User: The target is a DUF4325 domain-containing protein from Moraxellaceae.

Target sequence: MSDMIINIATDFYPRPAGRFSSDGEYTGQTFRENFLKPKLKVLQSSVGSHLVIDFTGVTMAGSSFLEEAFGGLVRNDQFSKDFLKKVLIIKSPRRPIIKERIETYIEEA

Starting nanobody, numbered sequentially like the target: QVQLQESGGGLVQPGGSLRLSCAASGFNFRFQFMSWVRQAPGEGREWVSYIRPGNGGAYYADSVKGRFTIARDNVKNTLYLLMDSLKSDDTAVYYCARLVAVTGSEAPLEAIDVWGQGTQVTVSS

A model of the two together, with the target as the first chain:
């Protein structure tokens, strides 16, 4: 199976913000539940495939959004940190700090 | 209570046009990859088209490129397949489907987690 690709700006929203679904429409909880979790569940039974999260076109991604979306994978959905490190590929070439923050949020979750 | 209900199938002559609809309920339709799959009599299921979430990009099997158009209405939670220049080879039951995953320009059938009931399209002179 080839890599799965999520284009946040077009598939979801170019300015995601907020932590919980009660905070608005395009929050970390909403992205985690509708995009990340279902695809990561499929990848748990696959070998050699990745989930690519592409931040191209995202003009703002707040810390609450990023922590809930990615830290929540460990905290709420109980994906292992080792699995996530192997499977997730974060593309953020214009803002490499986003990748670093996501990696930190996953590690500290 | 996740449901997909197709409609709009029928009998049409070669060269004709038809629009299929799929009403979706029980999930956040606008955040889902959606697909059309068809099955001709006595054949396996064949992926036809998929559309990305949002106002998303559309992808087609080579056999239908240039003739079929997939579209979505995220307000009405409805998926469409606009079929033009129909041929006898297009005769099939057409299924609306929800995708968990896509791989580039194609959608593997094993990535479908919800199927509609299907609507018959018959292209006959």
């Amino acid at each position: 199976m080839s890599d799965m690709i999520i284009n946040i700006a077009t598939d979801f929203y170019p300015r995601p913000a907020g932590r919980f679904s009660s905070d608005g429409e395009y929050t970390g909880q909403t992205f985690r539940e509708n995009f990340l979790k279902p695809k990561l569940k499929v990848l748990q039974s696959s070998v050699g495939s990745h989930l690519v999260i592409d931040f191209t076109g995202v003009t703002m991604a707040g810390s609450s959004f990023l922590e809930e979306a990615f830290g929540g994978l460990v905290r709420n959905d109980q994906f292992s940190k080792d699995f996530l490190k192997k499977v997730l590929i974060i593309k953020s070439p214009r803002r490499p700090i986003i990748k670093e923050r996501i990696e930190t949020y996953i590690e500290e979750a | 209570q996740v449901q997909l209900q197709e409609s709009g199938g029928g009998l049409v002559q070669p060269g004709g046009s038809l629009r299929l609809s799929c009403a979706a309920s029980g999930f956040n339709f606008r955040f889902q990859f959606m697909s059309w799959v068809r099955q001709a009599p006595g054949e396996g299921r064949e992926w036809v088209s998929y559309i990305r979430p949002g106002n998303g990009g559309a992808y087609y099997a080579d056999s239908v490129k240039g003739r079929f158009t997939i579209a979505r209405d995220n307000v009405k939670n409805t998926l469409y397949l606009l079929m033009d220049s129909l041929k006898s080879d297009d005769t099939a039951v057409y299924y609306c489907a929800r995708l968990v995953a896509v791989t580039g320009s194609e959608a593997p059938l094993e990535a479908i987690d919800v199927w509609g009931q299907g609507t018959q399209v018959t292209v006959s002179s």

Expert: Every structure and binding verdict here is a computed prediction, not a measurement.

User: Where does the binder variant R30→K/R52→S stand relative to the starting sequence?

Expert: Far behind in predicted binding. Originally, R30 in the binder's CDR1 forms a salt bridge with target E25, while R52 in CDR2 pairs with target D11 and hydrogen-bonds to the backbone of target I5. Lysine keeps a positive charge, whereas serine gives up both charge and reach. The variant cannot be placed reliably, so blaming serine is only an inference.

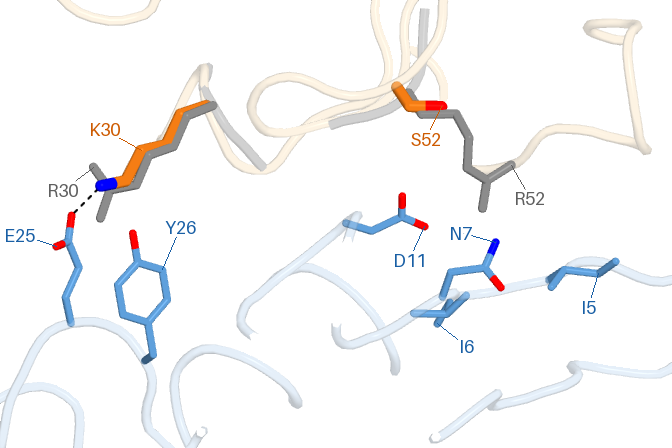
R30→K/R52→S is shown near target I5, D11 and E25, with old side chains gray, new ones orange and target residues blue. Only one of the repeated predictions is pictured each time, with dashes for its possible hydrogen bonds; some don't hold up in repeat predictions, and the text doesn't count them.

User: Give a verdict on Q32→Y/G54→V: tighter, looser or the same?

Expert: Much looser, as modelled. In CDR1, tyrosine rests against target N34, which glutamine only grazes, while CDR2 position 54 remains in marginal contact. However, binder F33 loses target I6 and K39, and binder R52 loses its backbone hydrogen bond. The added bulk may shift the loops.

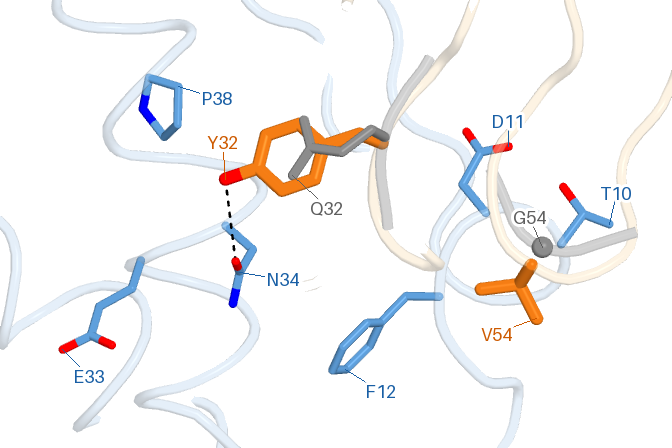
Q32→Y/G54→V is shown with target T10, D11, F12 and N34.

User: Is R52→Y a stronger binder?

Expert: No, it is predicted to be far weaker, with no dependable binding arrangement. Tyrosine cannot reproduce arginine's salt bridge to target D11, and its rigid ring may fit poorly beside target I5.

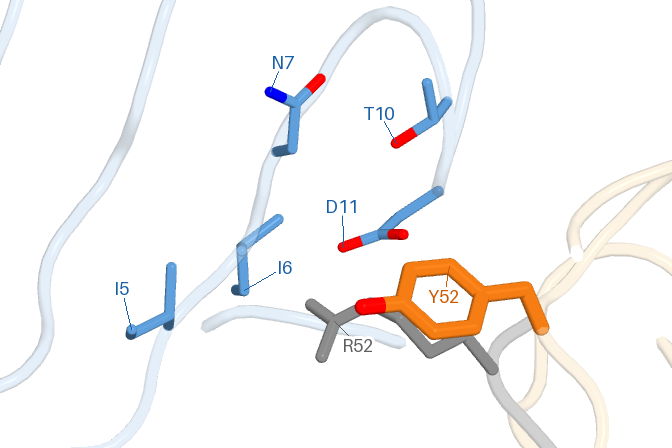
R52→Y is shown with target I5, N7 and D11.

User: Does N28→L make the binder stick better?

Expert: No, predicted binding stays roughly level, so the start remains the parent sequence. This CDR1 position trades a hydrogen bond to target N34 for a glancing contact, and binder R30 loses its salt bridge to target E25. Neither link appears essential.

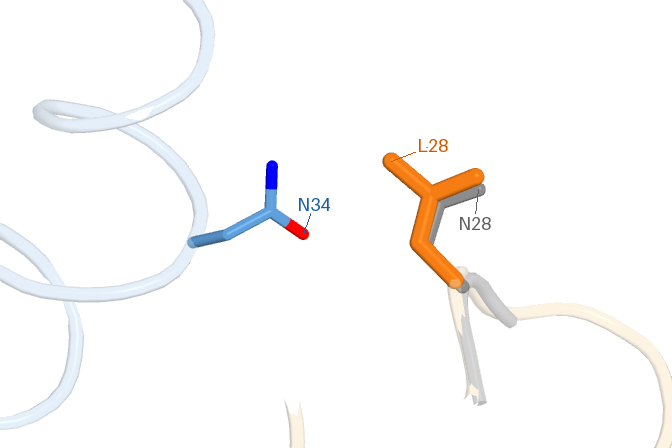
N28→L is shown beside target N34.

User: Where does F31→E stand against the parent sequence?

Expert: Far behind in the predictions, with no credible placement. F31 in CDR1 nestles among target F12, Y26, T30, N34 and F35. Burying a negative charge in that largely aromatic patch is probably costly.

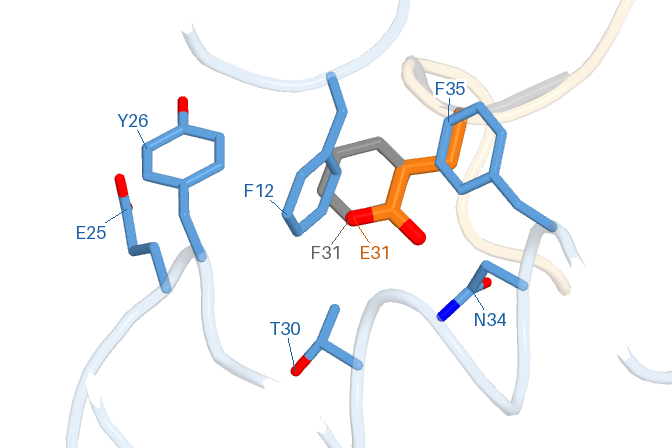
F31→E is overlaid on the parent sequence's pose, among target F12, Y26 and F35.

User: Is F33→Y/P53→L tighter, looser or the same?

Expert: Much looser, by prediction. In the parent sequence, F33 in CDR1 lies against target I6 and K39, and P53 in CDR2 against target D11 and F35. Tyrosine adds a polar hydroxyl, and leucine removes proline's backbone constraint. Without a trustworthy complex, either could be responsible.

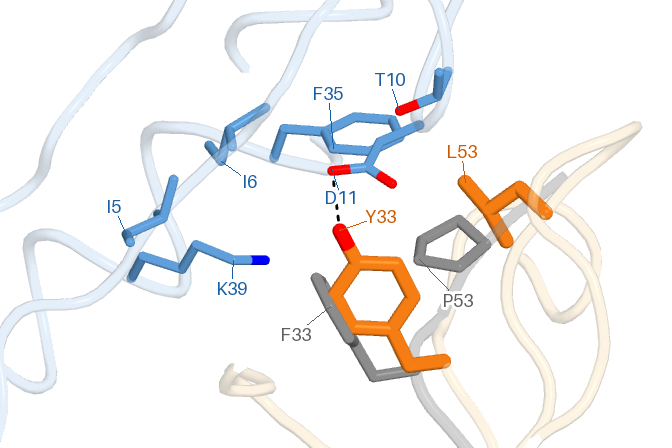
F33→Y/P53→L is shown with target I6, D11, F35 and K39.

User: Does R52→K give a stronger binder?

Expert: No, it is computed to be far weaker. Lysine keeps the salt bridge to target D11, but the hydrogen bond to target I5 disappears, as does binder F33's contact with target I6. Charge alone seems insufficient, perhaps because arginine's branched tip can serve two partners at once.

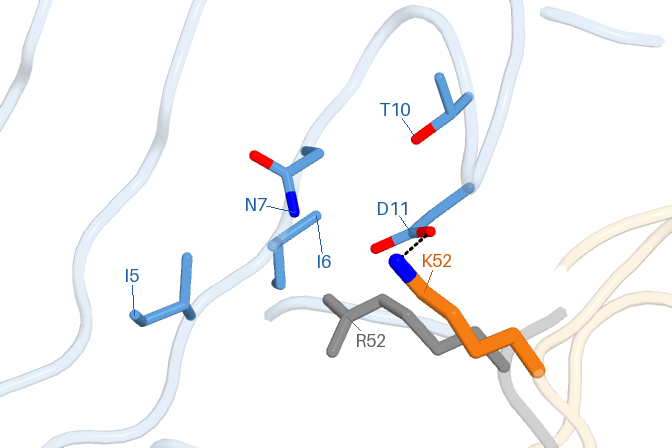
R52→K is shown with target I5, I6 and D11.

User: Does Q32→Y/T103→S improve binding?

Expert: No, it worsens predicted binding. In CDR3, serine hydrogen-bonds to target S2, replacing threonine's packing. Binder Y32 only brushes target N34, as glutamine does, and binder F33 loses target I6 and K39. Both variants containing Y32 share that loss, which casts suspicion on the tyrosine without isolating it.

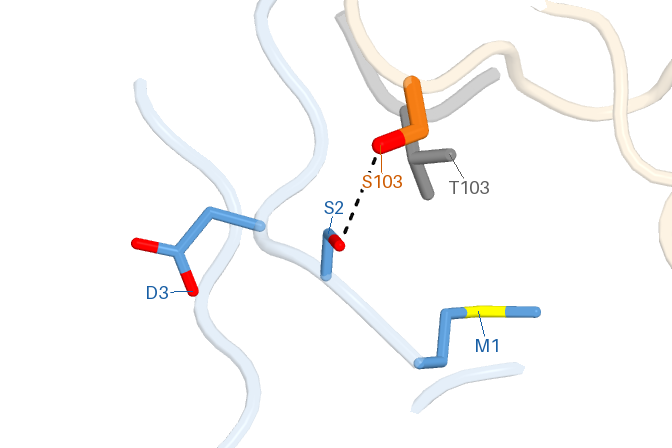
T103→S is shown with target M1, S2 and D3.

User: How does F31→W compare with the parent sequence?

Expert: It falls behind in modelled binding. Tryptophan touches the same target residues as phenylalanine, and binder R30 gains a hydrogen bond to target Y26, but V100 in CDR3 loses target P38. The larger ring may alter how the binder sits.

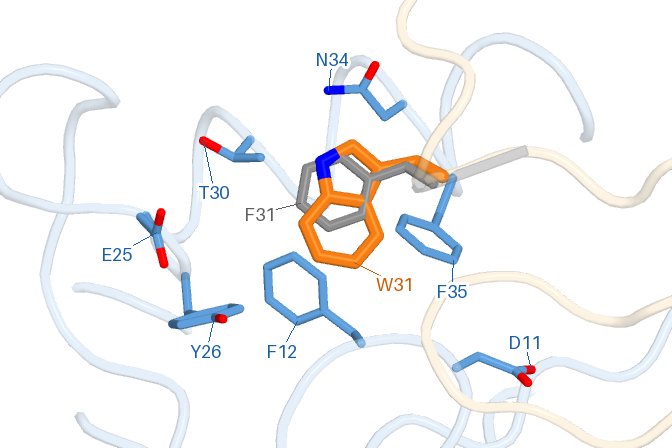
F31→W is shown among target F12, Y26, T30, N34 and F35.

User: What is the verdict on P53→D?

Expert: Much looser predicted binding, with no reliable docking position. Proline sits against target D11 and F35, so aspartate would bring a negative charge beside another acid and a nonpolar ring. It may also relax the loop.

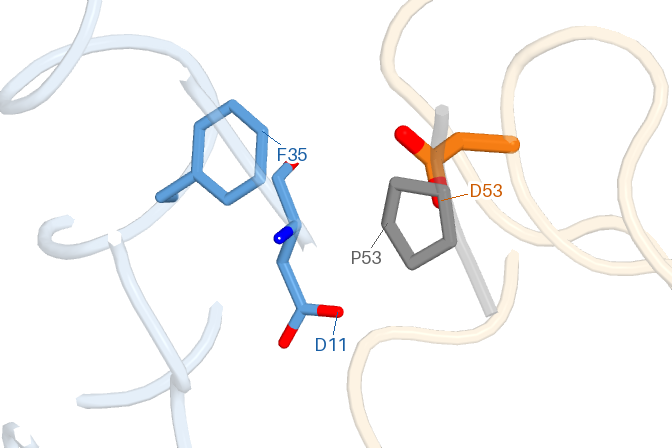
P53→D is shown with target D11 and F35.

User: Is N28→Q/R30→K a stronger binder?

Expert: Yes, it is predicted to be stronger and becomes the parent sequence. The longer Q28 keeps the hydrogen bond to target N34 and also leans against it, while binder K30 preserves the salt bridge to target E25. Binder Q32 gains its own hydrogen bond to target N34. This richer polar network may explain the gain, though neither edit can take sole credit.

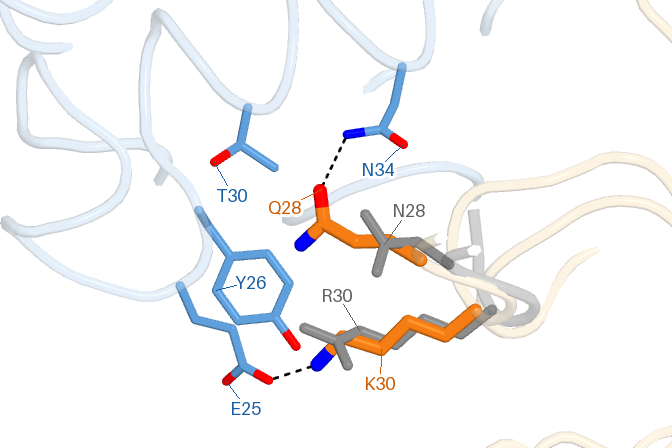
N28→Q/R30→K is shown with target E25 and N34.

User: Does G57→A help the binder stick?

Expert: Yes, it improves predicted binding and is carried forward. Neither residue at this CDR2 position holds a lasting target contact, but binder G54 gains a hydrogen bond to target D11, backbone to backbone. Being less flexible than glycine, alanine may settle the loop into a suitable shape.

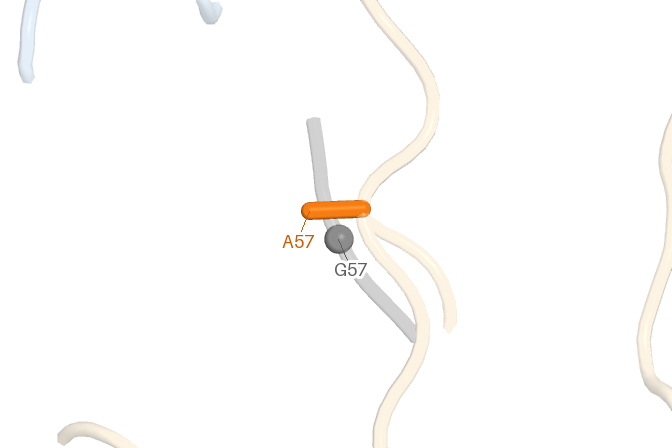
G57→A is shown with no target residue near enough to draw.

User: Where does A111→L stand relative to the parent sequence?

Expert: Ahead in predicted binding, so the edit is kept. Alanine at this CDR3 position makes no consistent contact, whereas leucine reaches target M1. The longer nonpolar side chain plausibly extends the interface by covering the methionine.

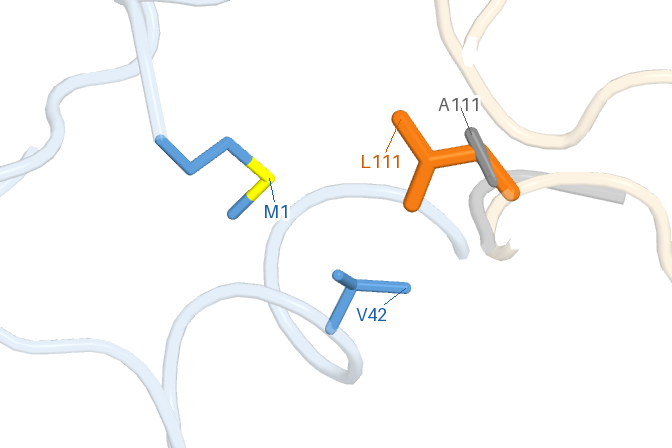
A111→L is shown with target M1 and V42.

User: Tighter, looser or the same for R52→N/G54→Y?

Expert: Much looser, as computed, and no convincing complex emerges. Asparagine cannot keep arginine's salt bridge to target D11, and a bulky tyrosine could disrupt glycine's backbone bond to that same residue. This variant alone cannot separate the two effects.

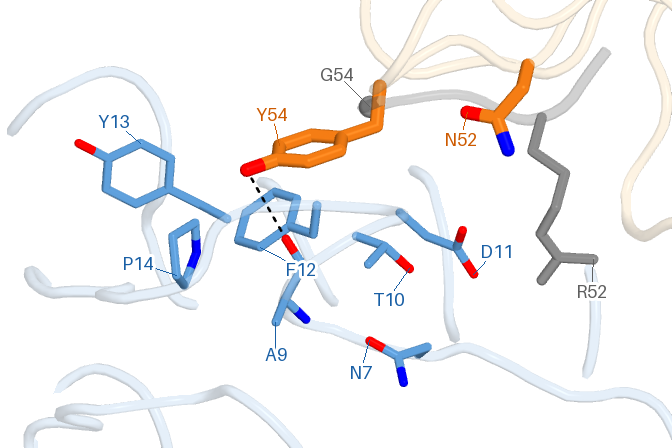
R52→N/G54→Y is shown with target N7, T10, D11 and F12.

User: Is F31→L stronger?

Expert: No, it is expected to bind about as well, and the parent sequence stays. Leucine retains target F12, N34 and F35 but gives up Y26 and T30, while binder Q28 loses its hydrogen bond to target N34. A smaller hydrophobic side chain apparently covers enough of the patch.

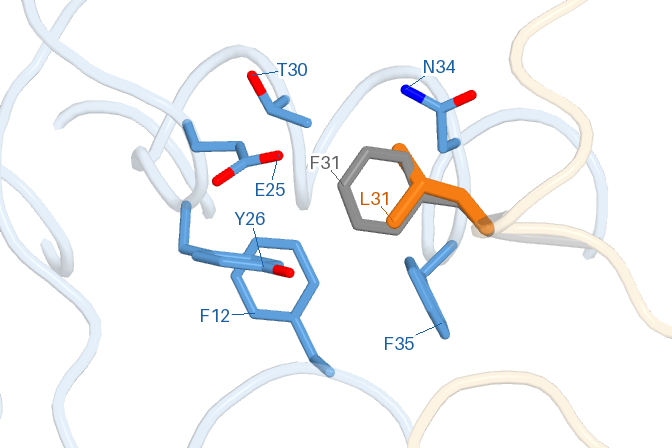
F31→L is shown among target F12, Y26, T30, N34 and F35.

User: Does R52→N/T103→V make the binder stick better?

Expert: No, predicted binding stays about where it is, and neither edit is kept. Binder N52 hydrogen-bonds to target D11 in place of arginine's links to I5 and D11, and binder V103 lets go of target M1 and S2. Packing also shifts: binder F33 moves from target I6 to D11, binder Q28 settles against target N34, and binder K30 and P53 lose packing against target E25 and D11, respectively.

The new contacts may compensate for the lost ones. Arginine is thus replaceable in this setting, which points to G54→Y as the likelier problem in R52→N/G54→Y.

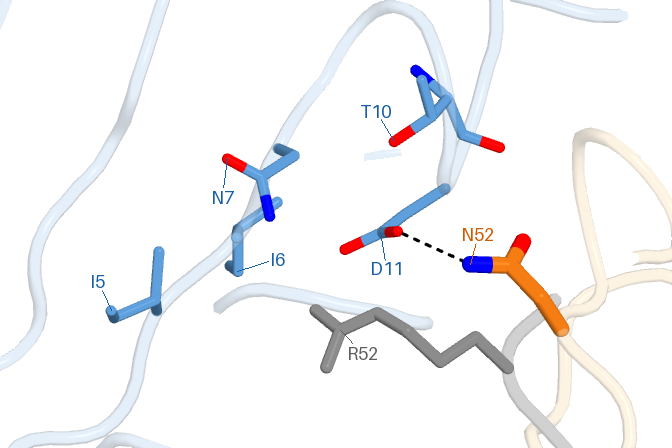
R52→N is shown with target I5, I6 and D11.

User: Which design ranks highest overall?

Expert: The one carrying N28→Q/R30→K/G57→A/A111→L. It is predicted to bind far better than the start, and its interface is modelled with confidence.

Final sequence: QVQLQESGGGLVQPGGSLRLSCAASGFQFKFQFMSWVRQAPGEGREWVSYIRPGNGAAYYADSVKGRFTIARDNVKNTLYLLMDSLKSDDTAVYYCARLVAVTGSEAPLELIDVWGQGTQVTVSS

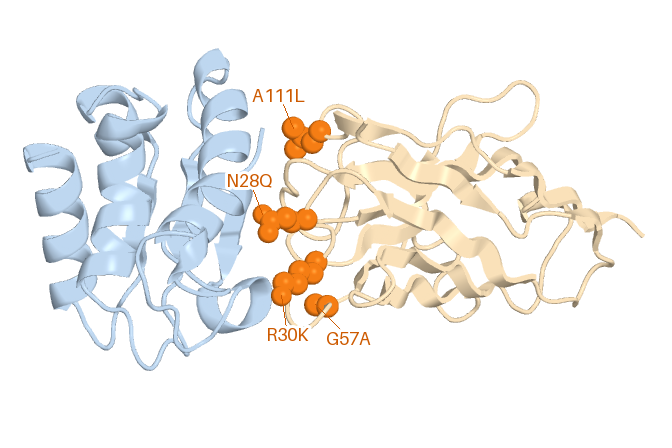
The whole final complex is shown with the target pale blue, the binder pale orange and side chains that differ from the start as orange spheres.

User: What does this target want from a binder?

Expert: The predictions favor a hydrophobic residue at binder position 31, against target F12 and F35. Phenylalanine and leucine both serve, tryptophan does worse and glutamate far worse. Around it, the favored CDR1 has Q28 and Q32 hydrogen-bonding to target N34, and K30 pairing with target E25.

In CDR2, they favor a close fit around target D11. Binder R52 links it with the backbone of target I5. Lysine and tyrosine are poor substitutes, although asparagine is tolerated alongside T103→V. Binder P53 and G54 are best retained, with A57 possibly steadying the loop.

In CDR3, the favored design uses nonpolar side chains: V100 against target P38 and K39, A101 against target M4 and K39, and L111 against target M1.

The predictions argue against an acid at binder position 31 or 53. They also suggest caution with tyrosine at 32 or 33, serine at 52 or 103, leucine at 53 and bulk at 54, though that evidence comes only from paired edits.